Substitutions in an antibody Fv directed at a DUF3775 protein

The target is a DUF3775 domain-containing protein from Azospirillum sp. B21, or possibly one domain of it: MKWLATMKFVTREKVEKLIALGEVHASGTLKAWQGKFPGSVANLNDGTDLKTVEEIGKVPSWYDLLEAVAMLKPPAQSELHALLCLGIGWSQTWADAMARVQRQENQLSTMELAGFSSFGQRLKAGLAKFDEETAARA

The starting binder is an antibody Fv with heavy and light variable domains: VH: QVQLQESGPGLVAPSQSLSITCTVSGFSLTRRFVNWVRQPPGKGLEWLGMIFSKGLKNYNSALKSRLSISKDNSKSQVFLKMNSLHTDDTARYYCARLDYVPFAYWGQGTTLTVSS VL: DIVLTQSPASLSASVGETVTITCRASGNVGNYLAWYQQKQGKSPQLLVYSASNLADGVPSRFSGSGSGTQYSLKINSLQPEDFGSYYCQHLNLNRFTFGGGTKLEIK

Computed backbone of the complex, before any changes:
């Protein structure tokens, strides 16, 4: 079997749209928090703060991001997950990232995938690392 | 005040079709996802499917060939349709809203009896 | 396919006792596990979300815990209003599953 450093199921256009949605959601989450708790600094990635969880649930951009991830079929969701692993630094190559996300103990639900902390930033970084690897191989 | 209310036919003959309406208030269907769940008498909960804010649908795979979910955003209504009813489809049918947290808001449910 | 197995299926206990209900998943469900209470003839009501967070208005005698494939709902100092059925649920937009339920009855 041929090993490919390519995205077979998720398109670049979809990844770029997901990056944009993730950035809108990060901005919308911060704006909602600041509007509710002026002058405070929130840990927007802390799911244990009930007020933060409630305010995230009111942010319309969360549903746009979640829906866009849900529209991806499972193989494309696996590739999205691999890009996130590259972006956060859990994996250094596309092959390693794909192997990691396909192990049963590492599989994420659609909601867990959409809720990845700093989703937009990390997806953007992951795509950049993927492009560097692909360019080096050409 | 978020509310969901189901309405349906109550009694339907086998092989016929079911249509149940979930009418919502206190939120927009363009911003939240609605799920359908049923519960046969004396039994547990079974998820049937959902409709996303932009119209994507996801169904229980065992029932997918018989289910159709749709909505009318302007009427604040979500519709569940199920074809080829069996007596095993007798249950209480609920709609529930999916939030960032799980189903915090449920309708009261409506009972469907499938009997000749 | 994620399957949620609740145990026990049925439990009898007295007011004032502490009980624990378990939910075992056939695969890792992360923190996307919820608990619901359903009283006879009523809609399910959310008790716990994200494995351990109490829903608004839920008494502090309820607590959720667990990770990975094993989760528990603990009810301290049972009250008369706590009797009914309890369900765990995994929220995965590709696979939604409920546990089979645990019926909690007064002894």
């Amino acid at each position: 079997m041929k090993w490919l450093a390519t995205m077979k199921f998720v398109t670049r256009e979809k990844v770029e749209k997901l990056i944009a949605l993730g950035e809108v959601h990060a901005s919308g989450t911060l704006k909602a928090w600041q509007g509710k708790f002026p002058g405070s600094v929130a840990n927007l990635n802390d799911g244990t703060d009930l007020k933060t969880v409630e305010e995230i649930g009111k942010v319309p951009s969360w549903y746009d991001l979640l829906e866009a991830v849900a529209m991806l079929k499972p193989p494309a969701q696996s590739e999205l997950h691999a890009l996130l692993c590259l972006g956060i630094g859990w994996s250094q190559t596309w092959a390693d990232a794909m192997a990691r996300v396909q192990r049963q103990e590492n599989q994420l639900s659609t909601m867990e995938l959409a809720g990845f902390s700093s989703f937009g930033q990390r997806l953007k970084a992951g795509l950049a690392k993927f492009d560097e690897e692909t360019a080096a191989r050409a | 005040q978020v509310q969901l209310q189901e309405s349906g036919p109550g009694l339907v003959a086998p092989s016929q079709s079911l249509s149940i309406t979930c009418t919502v208030s206190g939120f927009s269907l363009t911003r939240r996802f609605v799920n359908w769940v049923r519960q046969p008498p004396g039994k547990g909960l079974e998820w049937l499917g959902m409709i996303f804010s932009k119209g994507l649908k996801n169904y229980n795979s065992a029932l997918k060939s018989r289910l159709s979910i749709s909505k009318d955003n302007s009427k604040s209504q979500v519709f569940l349709k199920m074809n080829s009813l069996h007596t095993d489809d007798t249950a209480r049918y609920y709609c529930a809203r999916l939030d960032y947290v799980p189903f915090a808001y449920w309708g009261q449910g409506t009972t469907l009896t499938v009997s000749s | 396919d994620i399957v949620l197995t609740q145990s026990p299926a049925s439990l009898s206990a007295s007011v004032g006792e502490t009980v624990t209900i378990t939910c075992r998943a056939s695969g890792n469900v992360g923190n996307y596990l919820a608990w619901y209470q359903q009283k006879q003839g009523k809609s399910p009501q959310l008790l716990v979300y994200s494995a351990s967070n109490l829903a608004d208005g839920v008494p502090s005698r309820f607590s959720g815990s667990g990770s990975g494939t094993q989760y528990s709902l603990k009810i301290n100092s049972l009250q008369p209003e706590d009797f009914g059925s309890y369900y765990c649920q995994h929220l995965n937009l590709n696979r939604f599953t409920f546990g089979g339920g645990t019926k909690l009855e007064i002894k």

The site is mostly helical, drawing on target residues from Leu50 to Met71 and from Ser109, in a loop, to Gly115. It mixes hydrophobic side chains with charged ones. All structures and outcomes here are computed, and none has been tested experimentally.

Residues are numbered sequentially along each chain, not by an antibody scheme. Each round modifies the best design so far, called the reference, and is compared with it. The starting Fv has no reliably predicted position on the target, so its contacts are unknown.

Round 1 makes light p.Leu93Gly in CDR-L3, removing a hydrophobic side chain with no assigned partner. The substitution is predicted to be deleterious. The variant also lacks a dependable pose; added loop flexibility is one possible cost.

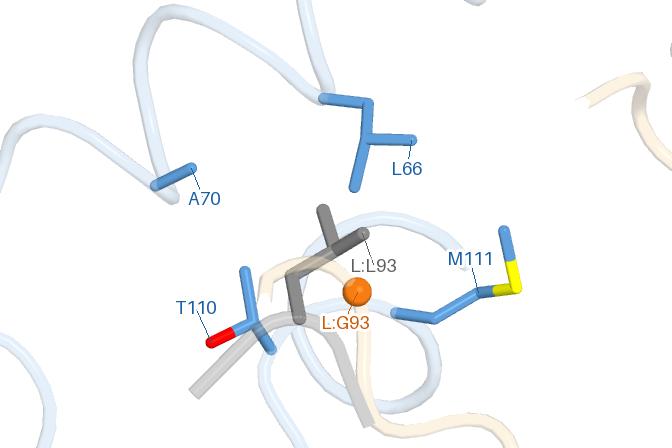
Light p.Leu93Gly with target Leu66, Ala70, Thr110 and Met111; close-ups show the old side chain in gray, the new in orange and target residues in blue. Here and below, any dashes link polar atoms that lie close in one sampled model; a bond that most other predictions lack is treated as absent in the text.

Round 2 tries heavy p.Arg32Met in CDR-H1, exchanging an arginine of unknown contacts for a long, uncharged residue. This is predicted to be damaging. The Fv remains unplaced, leaving no structural explanation.

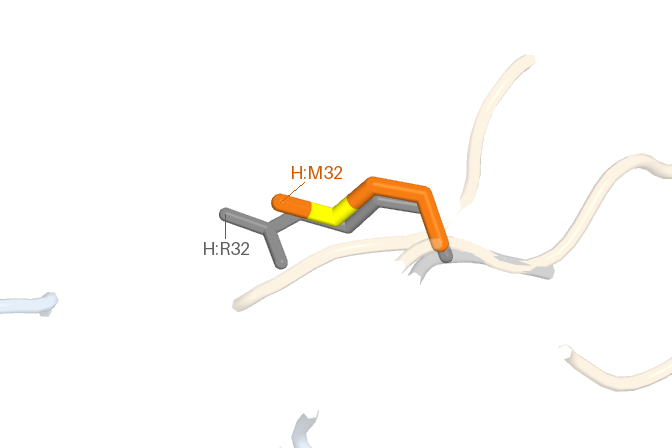
Heavy p.Arg32Met, with the old binder laid onto the new pose and no target residue near enough to draw.

Round 3 combines heavy p.Ser53Pro in CDR-H2 with light p.Asn31Ile in CDR-L1, replacing two polar residues whose partners are undefined. The pair is predicted to be deleterious, and the pose stays uncertain. Proline restricts the backbone and isoleucine removes a polar group, but their effects cannot be separated.

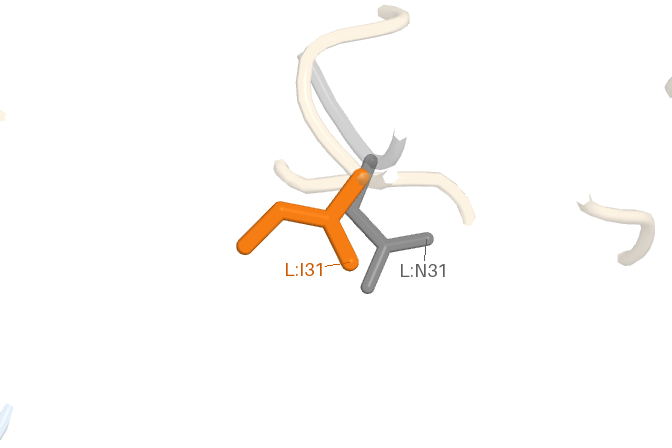
Light p.Asn31Ile, with no target residue near enough to draw.

In round 4, light p.Asn94Leu swaps a CDR-L3 amide, again without known contacts, for a hydrocarbon of similar size. It is predicted to be damaging. No clear pose emerges, though the loss of hydrogen-bonding capacity may matter.

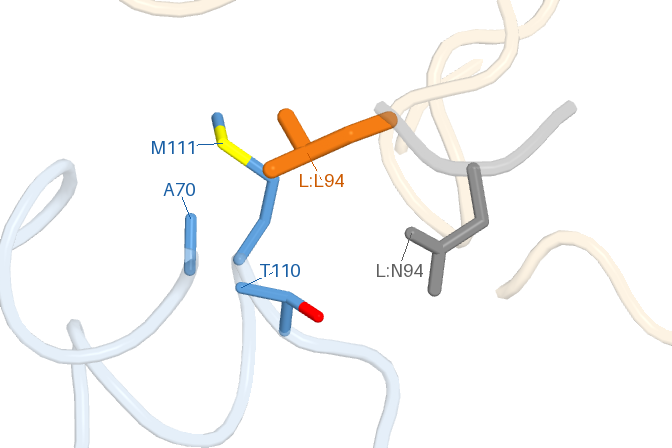
Light p.Asn94Leu near target Ala70, Thr110 and Met111, with the old binder laid onto the new pose.

Round 5 turns to CDR-H3, where heavy p.Tyr100Gln replaces a tyrosine with no established partner. The change is predicted to be deleterious. Placement is still unreliable, but glutamine plausibly offers less packing surface than an aromatic ring.

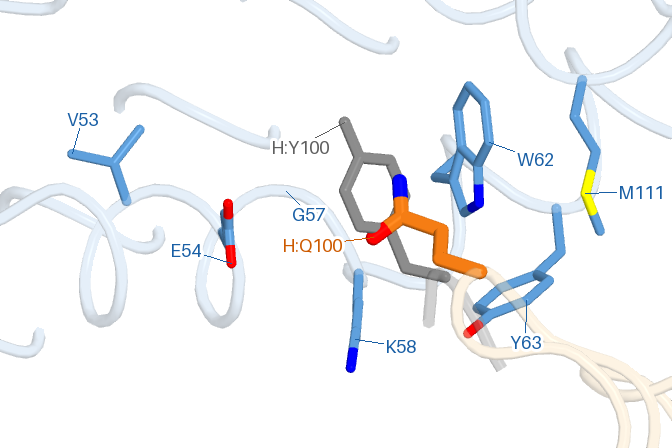
Heavy p.Tyr100Gln with target Val53, Glu54, Gly57, Lys58, Trp62, Tyr63 and Met111.

Round 6 pairs heavy p.Arg31Pro with heavy p.Phe33Ala, at CDR-H1 positions whose contacts are unresolved. Together they are predicted to be damaging. The complex remains ill defined, and either the constrained backbone or the missing ring could be responsible.

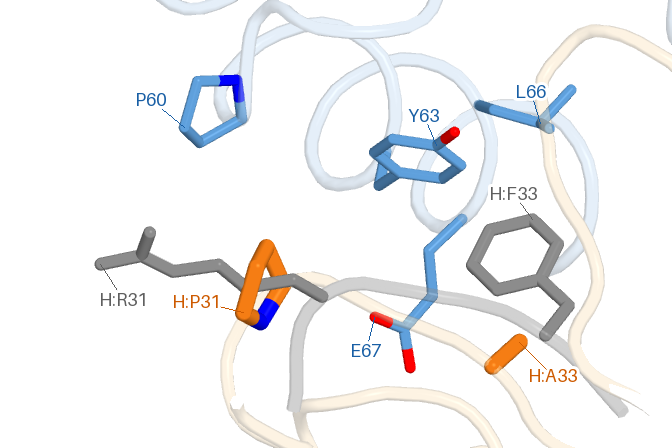
Heavy p.Arg31Pro and p.Phe33Ala with target Pro60, Tyr63, Leu66 and Glu67.

Round 7 introduces light p.Asn92Leu, making CDR-L3 more hydrophobic at a position with no assigned contact. The result is predicted to be deleterious. Without a trustworthy pose, the cause is unclear.

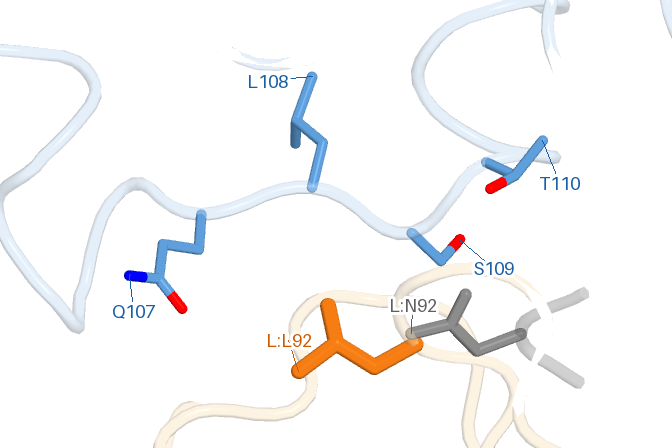
Light p.Asn92Leu with target Gln107, Leu108, Ser109 and Thr110.

Round 8 revisits the CDR-H1 arginine, its partners still unknown, with heavy p.Arg32His. Histidine is predicted to be damaging and yields no settled pose. Both it and methionine give up arginine's reach and dependable positive charge, which may explain their shared outcome.

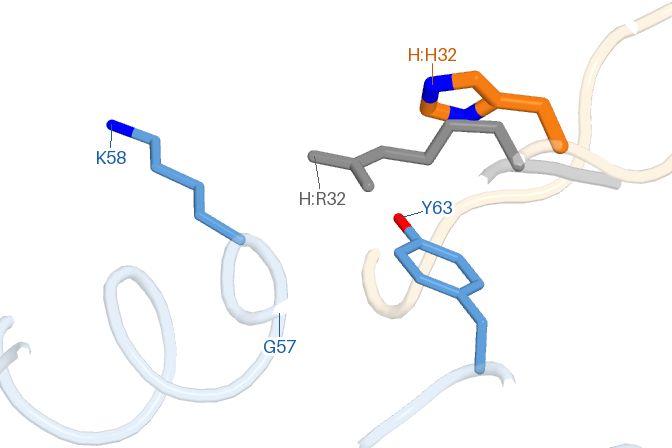
Heavy p.Arg32His with target Gly57, Lys58 and Tyr63.

In round 9, heavy p.Phe33Trp enlarges a ring that has no defined contacts. This is predicted to be deleterious. The Fv is again unplaced, but the result suggests that aromatic character alone is insufficient here. None of the substitutions so far is retained.

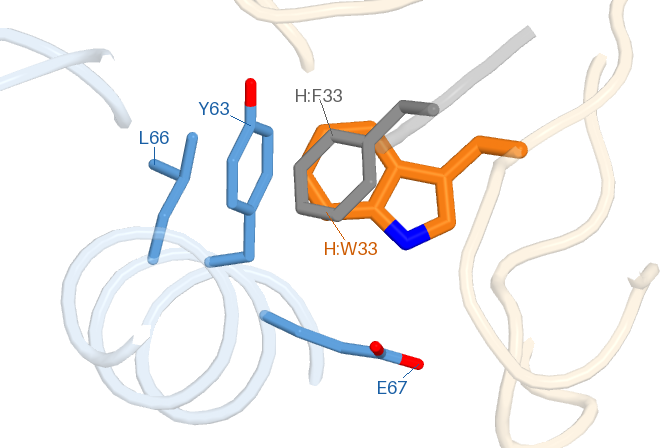
Heavy p.Phe33Trp with target Tyr63, Leu66 and Glu67.

Round 10 makes heavy p.Asn58Lys in CDR-H2, replacing a short amide of unknown contacts with a long, positively charged side chain. It is predicted to be strongly advantageous, and the variant becomes the reference. The Fv now has a confident pose, in which heavy Lys58 packs against target Ala70 and hydrogen-bonds to its backbone. Lysine probably reaches a carbonyl oxygen that asparagine cannot, while its methylene groups cover the small alanine side chain.

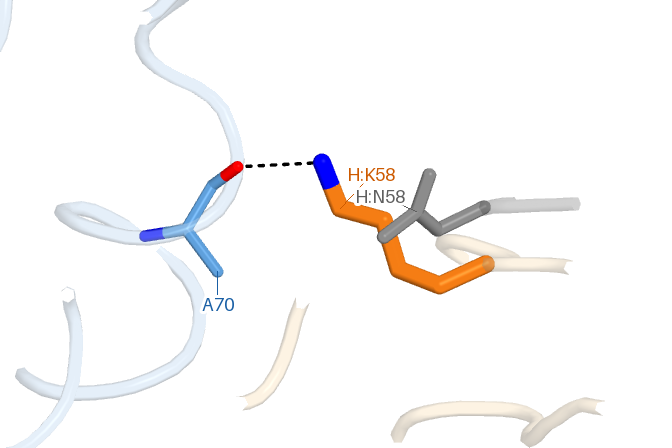
Heavy p.Asn58Lys with target Ala70.

Round 11 applies heavy p.Phe33Met to this reference, in which the phenylalanine rests against target Tyr63 and Leu66. The substitution is predicted to be severely damaging and is discarded. The confident pose disappears. Flexible methionine presumably cannot reproduce the flat ring's fit; with the earlier tryptophan result, this suggests that size and shape both matter.

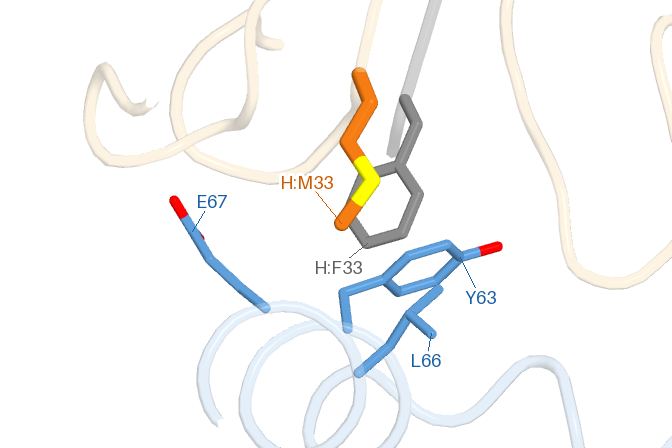
Heavy p.Phe33Met with target Tyr63, Leu66 and Glu67.

Round 12 combines heavy p.Ala104Pro in CDR-H3 with light p.Tyr32Trp in CDR-L1. The alanine makes no persistent target contact, whereas the tyrosine lies against target Met111 and Glu112. The pair is predicted to be neutral, and the reference is unchanged. Heavy Pro104 likewise has no stable partner, and light Trp32 keeps both packing contacts, so there seems to be room for a larger ring. Elsewhere, heavy Lys54 loses its salt bridge to target Asp64 without an evident net cost.

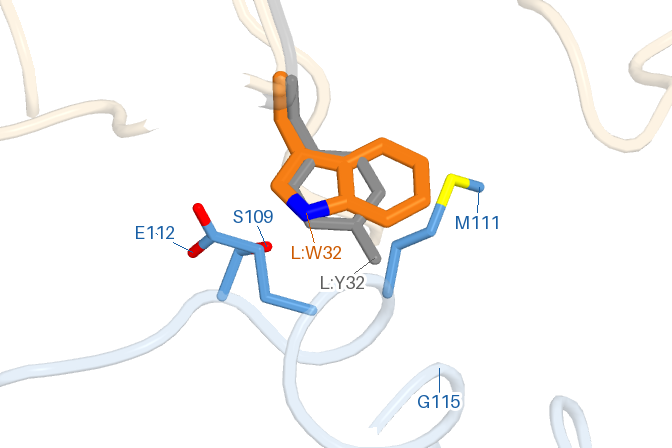
Light p.Tyr32Trp with target Ser109, Met111, Glu112 and Gly115.

Round 13 brings together heavy p.Arg31Glu and heavy p.Val101Thr. The CDR-H1 arginine only grazes target Pro60 and Tyr63, and the CDR-H3 valine has no lasting contact. The combination is predicted to be highly beneficial and becomes the reference. Heavy Glu31 just brushes target Tyr63, while heavy Thr101 packs against target Met111. Light Phe96 now also meets that methionine, and the backbone of heavy Tyr100 gains a hydrogen bond to target Trp62. Threonine keeps valine's branched shape but adds a hydroxyl, which may help CDR-H3 settle against the target. The charge reversal could also contribute, and neither substitution is tested alone.

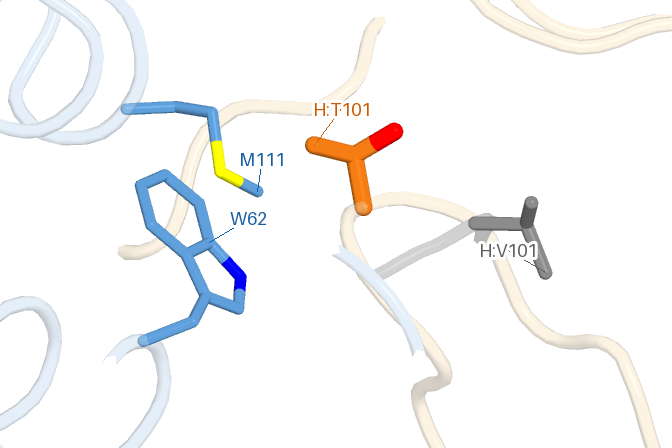
Heavy p.Val101Thr near target Trp62 and Met111, with the old binder laid onto the new pose.

Round 14 makes two conservative substitutions, heavy p.Lys54Arg and light p.Tyr32Phe. The CDR-H2 lysine forms a salt bridge with target Asp64, packs against target Glu67 and hydrogen-bonds to it through the backbone; the tyrosine contacts target Met111 and Glu112. The pair is predicted to be deleterious and is not kept. Both new residues preserve these interactions. Nearby, the backbone of light Gly30 gains a hydrogen bond to target Glu112, while light Asn94 loses one to target Thr110. That exchange may be unfavorable, but the contacts do not clearly explain the outcome or implicate either substitution.

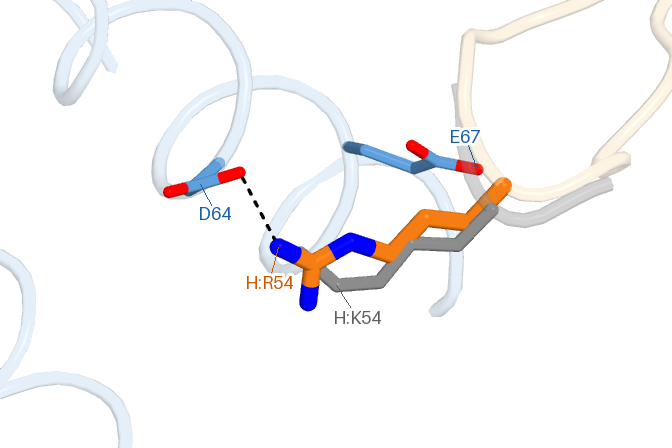
Heavy p.Lys54Arg with target Asp64 and Glu67.

The best design is the round 13 reference, carrying heavy p.Arg31Glu, p.Asn58Lys and p.Val101Thr. It has a confidently modelled interface and is predicted to be far better than the start.

Its sequence is: VH: QVQLQESGPGLVAPSQSLSITCTVSGFSLTERFVNWVRQPPGKGLEWLGMIFSKGLKKYNSALKSRLSISKDNSKSQVFLKMNSLHTDDTARYYCARLDYTPFAYWGQGTTLTVSS VL: DIVLTQSPASLSASVGETVTITCRASGNVGNYLAWYQQKQGKSPQLLVYSASNLADGVPSRFSGSGSGTQYSLKINSLQPEDFGSYYCQHLNLNRFTFGGGTKLEIK

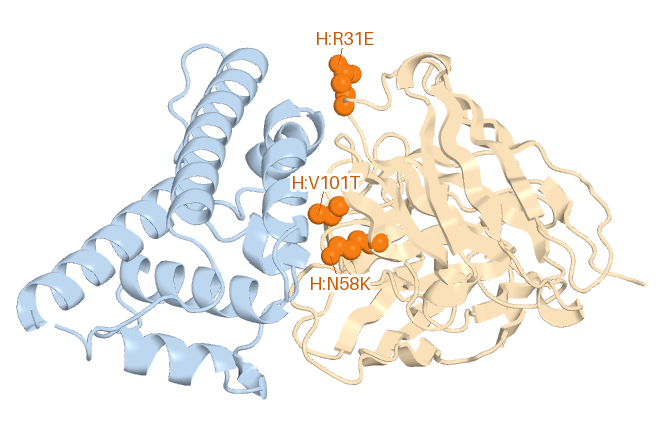
The final complex, with the target pale blue, the binder pale orange and side chains that differ from the start as orange spheres.

Against this target, the predictions favor a binder that covers the hydrophobic surface around Tyr63, Leu66 and Met111 and makes polar contacts beside it. The best-supported choices are a long hydrogen-bond donor, lysine, at heavy position 58 to reach target Ala70, and phenylalanine at heavy position 33 against target Tyr63 and Leu66. Heavy Glu31 and Thr101 are favored as a pair.

In the modelled complex, the ring of heavy Tyr100 covers target Val53, Ile56, Gly57 and Trp62, and heavy Arg32 and Leu98 flank target Tyr63. The backbone of heavy residues 53 to 56 hydrogen-bonds to target Glu67, with heavy Phe52 and Leu56 packing alongside. On the light chain, hydrophobic Leu93 and aromatic Tyr32 and Phe96 gather around target Met111, while polar Asn92 and Asn94 meet target Ser109 and Thr110, respectively.

The predictions argue most strongly against replacing heavy Phe33. They also disfavor combining heavy Arg54 with light Phe32, even though the direct contacts survive. More tentatively, because these variants lack reliable poses, they discourage replacing heavy Arg32, removing the ring of heavy Tyr100 or the side chain of light Leu93, and turning the CDR-L3 asparagines into leucines.